A binder for this site on the UPF0250 protein CUN60_10795, from Pseudomonadota, faces a mixed surface. Strands and a neighboring helix expose aliphatic and aromatic side chains, interspersed with lysines and bordered by a polar loop. The chemical problem is to cover the nonpolar groups without leaving buried polar groups short of partners.

The target sequence is: MSENSKMEELLQFPCSFAIKIMGFNHPELIAEVSAIIIKHTEGFNHEKDLQYKLSRAGNYLSITANINATSKAQLDSIYLALNSHPLVKITL

The starting design, an 89-residue minibinder, is: MSKREKAYRSKQRDNIKNLVKFIAGLLKEDGSSLDRKEVSLIISFAIAMLAGNREKREEKIRELAEILSPEALREFMEFLSALEENLED

Folding the sequences together gives this model.
């Protein structure tokens, strides 16, 4: 059984999925994360589907983006794009 | 987050690469190369952190804290605190 097939059995798409991102506290980070997610989803609205907070000293942003995940391939594409962004340090 | 969602996240290889790159930058502020022991330590920390192995994670944090400069250690601890908040159930 392929890795994709196992994951799709476990997640039962479509499902709500919370993507967590940590990146540098940069004025463009939220907009750029939102643009990546919008490119791969339907109906994502960063004003209602995205929450963020600063780290204690303010150097990092922690972002939670709530999406409607439709397949493992979709999630993989989103994570690949996020992990390629220079301001993004960790995706969870 | 469900056990299934955690399973998806724990298999993301890019997270290990990004953690390794971040910590490598803290250790080699002048851009010099890491030695083999430093590489092994950083990778072990990244694996333990993302796998949720608390005992190994704490061991590796102590080892990293011994070799980081005071400024790098402050930045590491801020980053680690934020990361731990994101990893909590």
């Amino acid at each position: 059984m392929s890795e994709n097939s196992k994951m799709e059995e476990l997640l039962q798409f479509p499902c709500s999925f919370a993507i967590k991102i940590m990146g540098f506290n940069h004025p463009e980070l939220i907009a750029e994360v939102s643009a990546i997610i919008i490119k791969h989803t339907e109906g994502f609205n960063h004003e209602k589907d995205l929450q963020y907070k600063l780290s204690r000293a303010g150097n990092y942003l922690s972002i939670t983006a709530n999406i409607n995940a439709t397949s493992k391939a979709q999630l993989d594409s989103i994570y690949l794009a996020l992990n390629s962004h220079p301001l993004v340090k960790i995706t969870l | 987050m469900s056990k299934r969602e955690k399973a998806y996240r724990s298999k993301q290889r890019d997270n290990i690469k990004n953690l390794v790159k971040f910590i490598a930058g803290l250790l080699k502020e002048d851009g010099s190369s890491l030695d083999r022991k430093e590489v092994s330590l950083i990778i072990s920390f990244a694996i333990a952190m993302l796998a949720g192995n608390r005992e190994k994670r704490e061991e590796k944090i102590r080892e990293l804290a011994e070799i980081l400069s005071p400024e790098a250690l402050r930045e590491f601890m801020e980053f680690l605190s934020a990361l731990e908040e994101n990893l909590e159930d």

The binder meets the target through its first and fourth helices. All structures and outcomes here are computed predictions, and no binding has been measured.

The first design changes A to V at position 7, in binder helix 1, where alanine grazes target M7. Predicted binding is reduced, and alanine stays. The variant cannot be placed reliably on the target, so contacts offer no explanation.

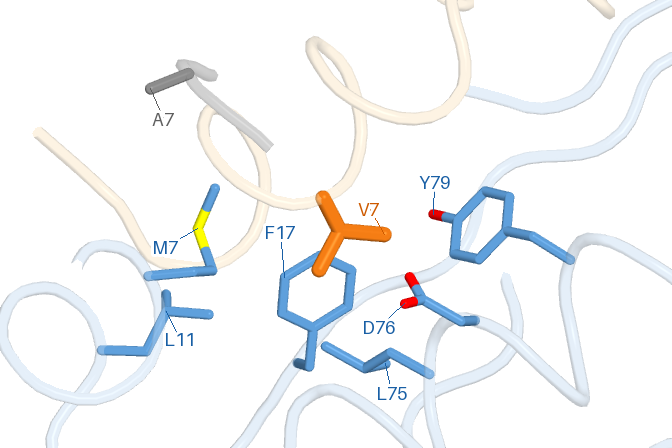
A to V at position 7, overlaid on the earlier pose, with the old side chain gray, the new one orange and target residues, including M7, F17 and Y79, blue. Dashes in these pictures mark polar contacts in a single prediction; the text counts only contacts that most of the models share.

In helix 4, E to L at position 75 replaces a glutamate that hydrogen bonds to target Y60. Predicted affinity increases greatly, and this becomes the best design so far. The leucine rests against target N59 while its backbone hydrogen bonds to Y60. A nonpolar side chain of this reach probably covers the loop's edge without the cost of stripping water from a carboxylate.

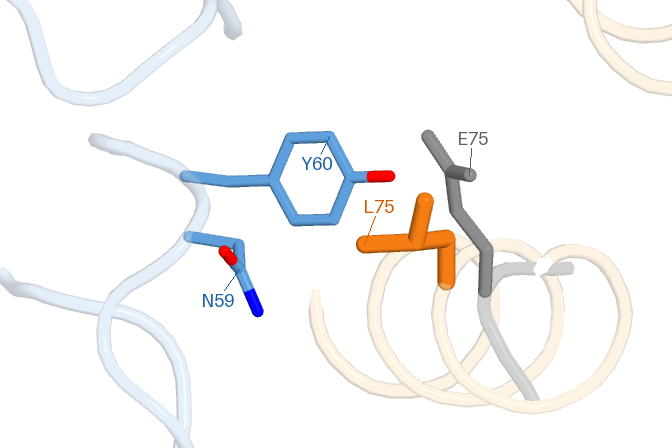
E to L at position 75, beside target N59 and Y60.

With that leucine in place, N to D at position 86 alters a residue that touches target M22 and hydrogen bonds to target S62. Predicted binding is essentially unchanged, and asparagine is kept. Aspartate makes both contacts, suggesting that shape and a hydrogen-bonding group matter more here than charge.

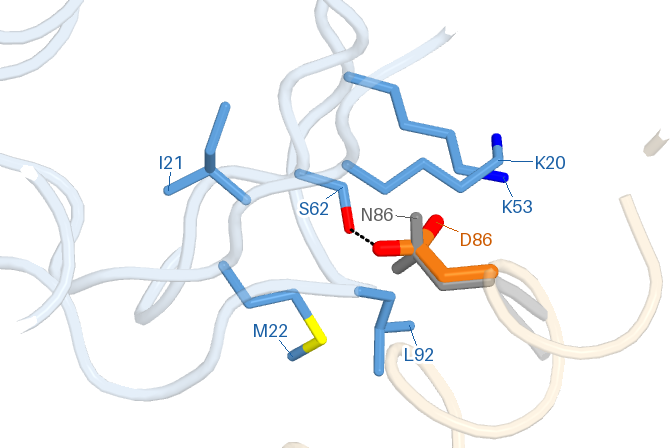
N to D at position 86, with target K20, M22, K53 and S62.

Binder N18 hydrogen bonds to target N83 and lies against target I90. With N to T at position 18, the design is predicted to bind worse. Threonine keeps the I90 contact but loses the hydrogen bond, probably because its hydroxyl cannot reach as far as the amide.

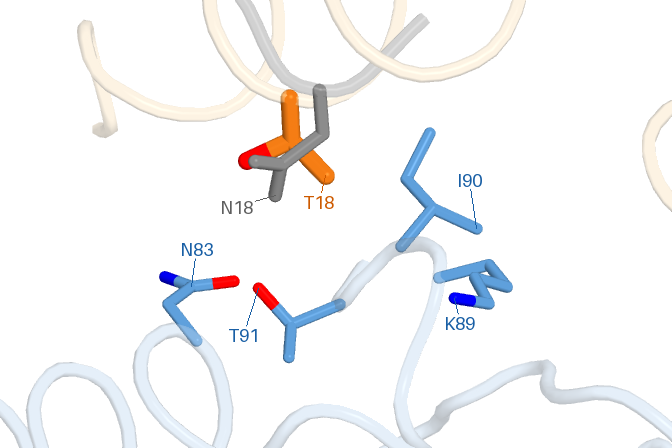
N to T at position 18, near target N83 and I90.

The next design combines E to M at position 5, Q to F at position 12 and F to Y at position 79. Binder E5 touches target F17 and A18 and bonds to the latter's backbone, binder Q12 brushes target Y79, and binder F79 sits against target M22, Y60 and I90. The predicted loss is large. The binder shifts, its M5 and F12 find no stable partner, its new tyrosine misses I90, and its R4 approaches the like-charged target K20. A hydroxyl may be unwelcome on that nonpolar patch, but no single change can be blamed.

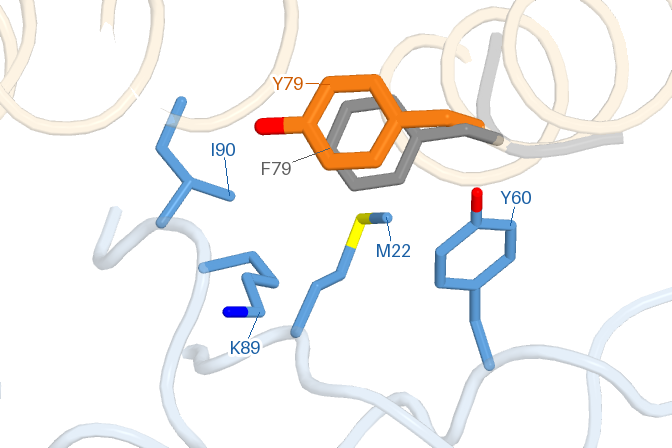
F to Y at position 79, among target M22, Y60, K89 and I90.

On its own, E to A at position 5 trims the side chain that meets target F17 and A18. Predicted affinity holds about level, and glutamate stays. Alanine only skims those residues, while binder Y8 gains a hydrogen bond to the backbone of target L75 and binder N86 reaches target K20. The glutamate's contacts appear dispensable.

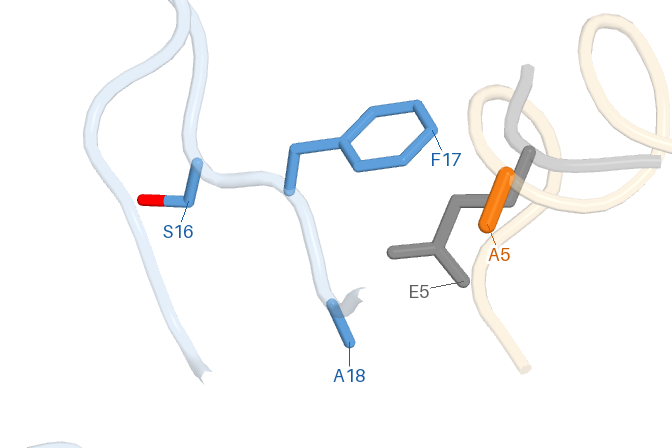
E to A at position 5, alongside target S16, F17 and A18.

E to S at position 78 changes the residue nestled against the target's polar loop and Y60, where it hydrogen bonds to S55, N59 and the backbone of A57, G58 and N59. Predicted binding is sharply reduced, and no dependable pose emerges. A carboxylate can accept several hydrogen bonds at once, a job for which one short hydroxyl is probably inadequate.

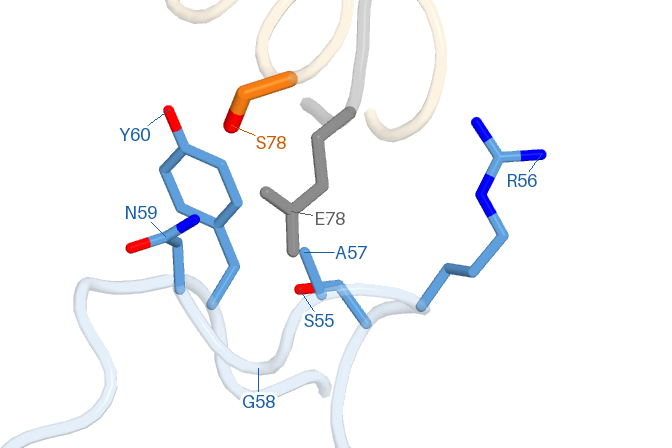
E to S at position 78, overlaid on the earlier pose beside target S55 through Y60.

Binder R9 leans on the target's terminal L92 and hydrogen bonds to its backbone. R to Q at position 9 brings a predicted loss. Glutamine holds no lasting contact, and although binder K11 gains target Y79, binder R4 and E5 lose contacts. Arginine's length and charge may help position helix 1 at the end of the target chain.

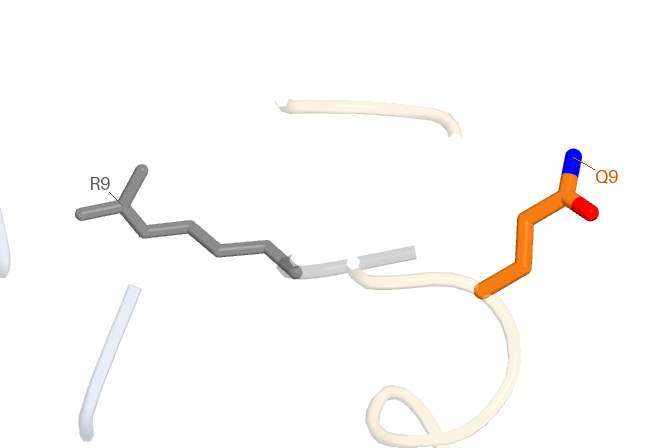
R to Q at position 9, with the old binder overlaid on the new pose and no target residue near enough to draw.

L to V at position 75 shortens the side chain resting on target N59. This design is predicted to bind much worse. Valine makes only glancing contact with target Y60, and both the N59 contact and the backbone hydrogen bond disappear, though binder L19 gains target I90. Being nonpolar is apparently insufficient here without leucine's reach and shape.

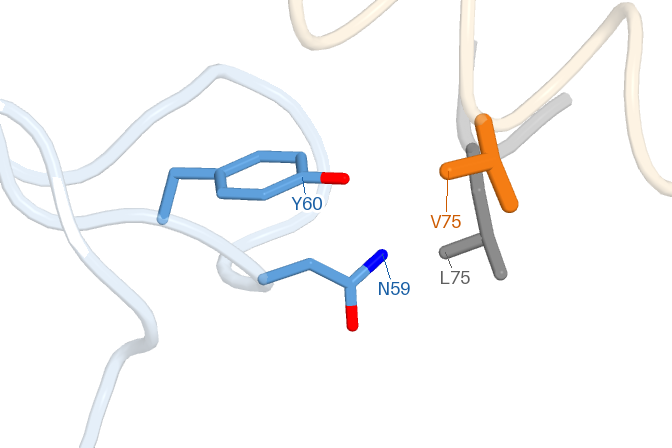
L to V at position 75, next to target N59 and Y60.

N to S at position 18 again replaces the amide that meets target N83 and I90. Predicted affinity decreases. Like threonine, serine retains I90 and gives up the bond to N83, which suggests that this bond contributes in the current arrangement.

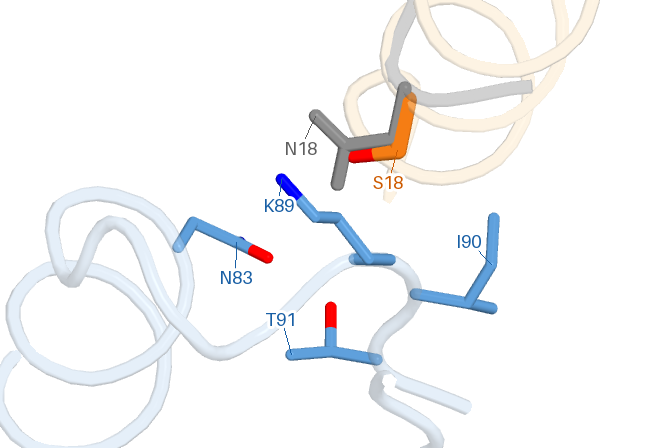
N to S at position 18, with target N83 and I90.

Binder Y8 lies among target M7, F17, L75 and Y79 and hydrogen bonds to target D76. After Y to L at position 8, predicted binding is reduced. The binder moves, leucine merely brushes target L92, and binder E5 loses its contacts as binder K11 picks up target Y79. Leucine seems unable to replace a broad ring tipped with a hydroxyl.

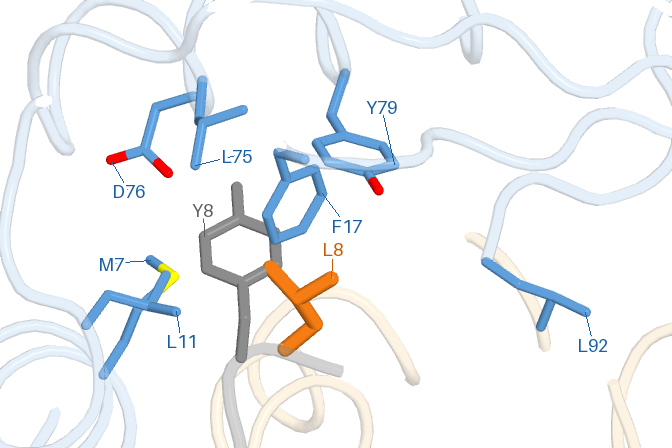
Y to L at position 8, with target M7, F17, L75, D76, Y79 and L92.

Another design joins R to L at position 9, E to A at position 78 and F to L at position 79. The old residues engage, respectively, target L92, the polar loop, and the patch of target M22, Y60 and I90. Predicted affinity decreases steeply, and the binder's placement becomes uncertain. Losing the carboxylate is a plausible cause, given the serine result at position 78, but the three effects cannot be separated.

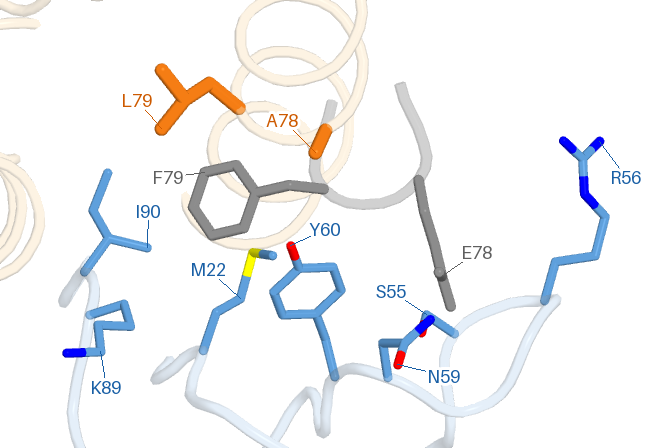
E to A at position 78 and F to L at position 79, overlaid on the earlier pose near target M22, S55, N59, Y60 and I90.

Y to N at position 8 puts a small amide in place of the ring that contacts target M7, F17, L75, D76 and Y79. The result is a predicted loss. Asparagine finds no consistent partner, and the binder shifts, with the same effects on its E5 and K11 as leucine produced. Polarity alone seems no substitute for tyrosine either.

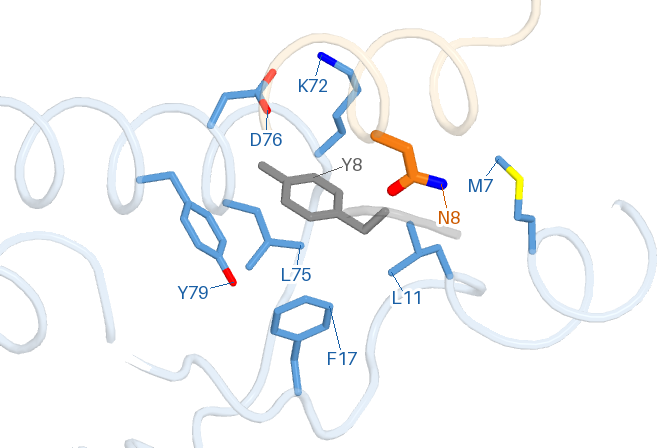
Y to N at position 8, amid target M7, F17, L75, D76 and Y79.

Binder R4 touches target L11 and hydrogen bonds to target Q12. R to I at position 4 leaves predicted binding about the same, and arginine remains. Isoleucine preserves only the L11 contact, so the hydrogen bond probably adds little.

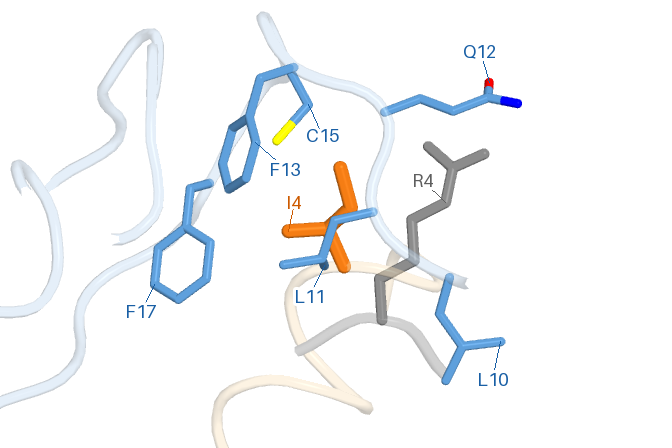
R to I at position 4, near target L10, L11 and Q12.

Three changes in helix 1 come together: K to P at position 3, K to R at position 11 and N to A at position 18. Binder K3 has no regular partner, K11 touches target M7, and N18 meets target N83 and I90. Predicted binding is improved, and all three carry forward in the best design so far. Proline contacts target L11, arginine lies along target Y79 and hydrogen bonds to the side chain and backbone of target T91, and alanine keeps I90. In helix 4, F79 gains target K89 and N86 gains target K20. The new contacts may outweigh the lost bond to N83, though the credit belongs to the set.

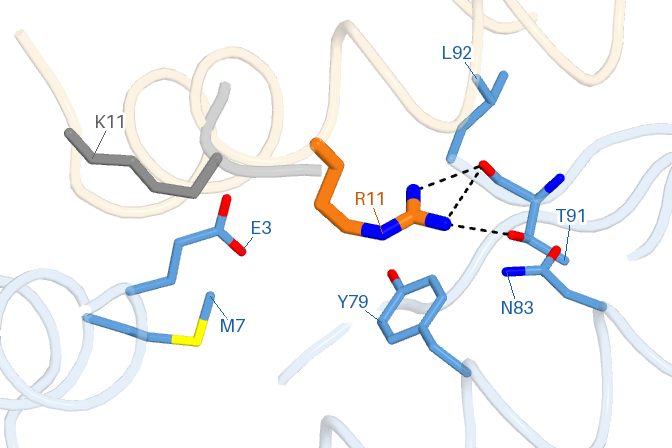
K to R at position 11, with target M7, Y79 and T91.

D to T at position 35 alters a binder loop residue with no persistent target contact. Predicted affinity is effectively unchanged, and aspartate is retained. Threonine also stays clear of the target, which likely explains the indifference.

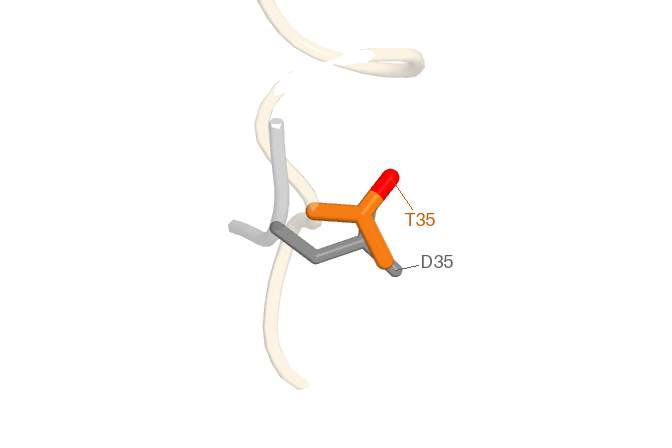
D to T at position 35, with no target residue close enough to show.

A to V at position 7 returns, now in a binder whose alanine sits against target F17. This time there is a predicted gain, making it the best design so far. Valine spans target F17 and Y79, although binder L83 loses target L92. Since the same change lowers predicted affinity in the starting design, the intervening changes probably seat helix 1 so that the extra methyl groups fit.

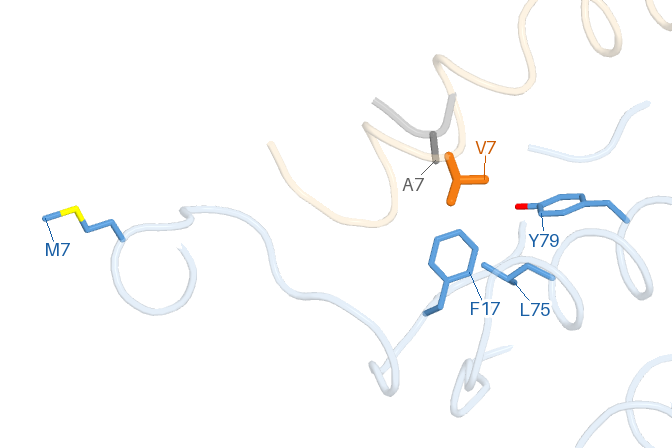
A to V at position 7, among target M7, F17, L75 and Y79.

S to A at position 81 removes a hydroxyl from a residue that hydrogen bonds to target R56. The design is predicted to bind about equally well, and serine stays. Alanine makes no sustained contact, so the bond seems to be worth little, perhaps because water readily replaces it.

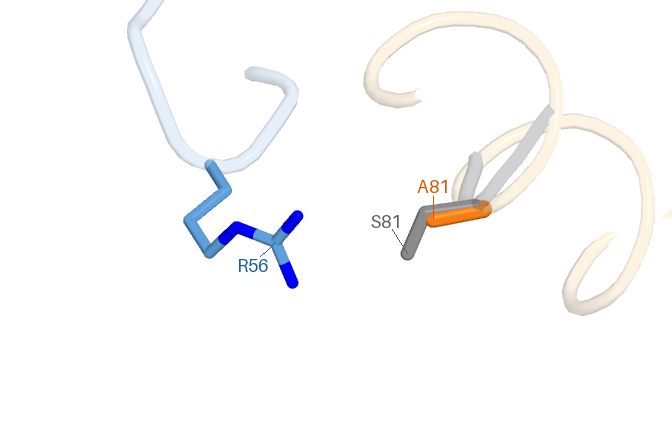
S to A at position 81, beside target R56.

The best design overall carries P3, V7, R11, A18 and L75 as its changes, and is predicted to bind far better than the start, with a confidently modelled interface. Its sequence is: MSPREKVYRSRQRDNIKALVKFIAGLLKEDGSSLDRKEVSLIISFAIAMLAGNREKREEKIRELAEILSPEALRLFMEFLSALEENLED

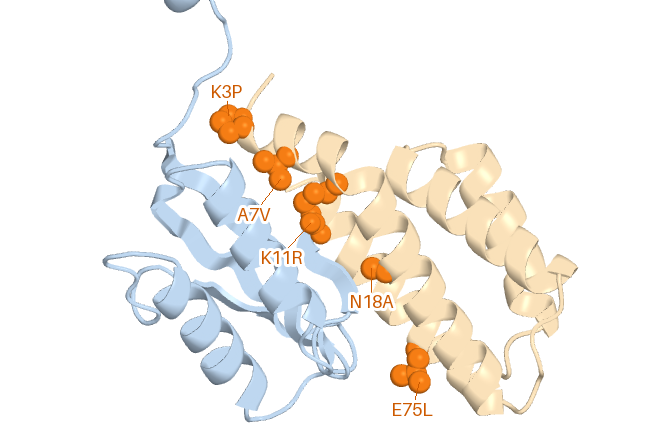
The whole final complex, with the target pale blue, the binder pale orange and side chains that differ from the start as orange spheres.

On binder helix 4, the predictions favor a glutamate at position 78 to gather hydrogen bonds from the target's S55 to N59 loop, and a leucine at 75 to cover its edge. Phenylalanine at 79, over target M22 and Y60, is the cautious choice, though its replacements appear only in combinations. On helix 1 they favor proline at 3, arginine at 11 and alanine at 18 as a set, reaching target L11, Y79, T91 and I90. In that setting, valine at 7 suits target F17 and Y79. Tyrosine at 8 and arginine at 9 are preferred to the alternatives tried, but those comparisons precede the final arrangement, in which the tyrosine rests on target L92.

The predictions argue against serine at binder position 78, valine or glutamate at 75, and a lone swap of asparagine for serine or threonine at 18. Positions 4, 5, 35, 81 and 86 tolerate the single changes tried. Because the contacts of helix 1 move from design to design, a change there is best judged again whenever its neighbors change.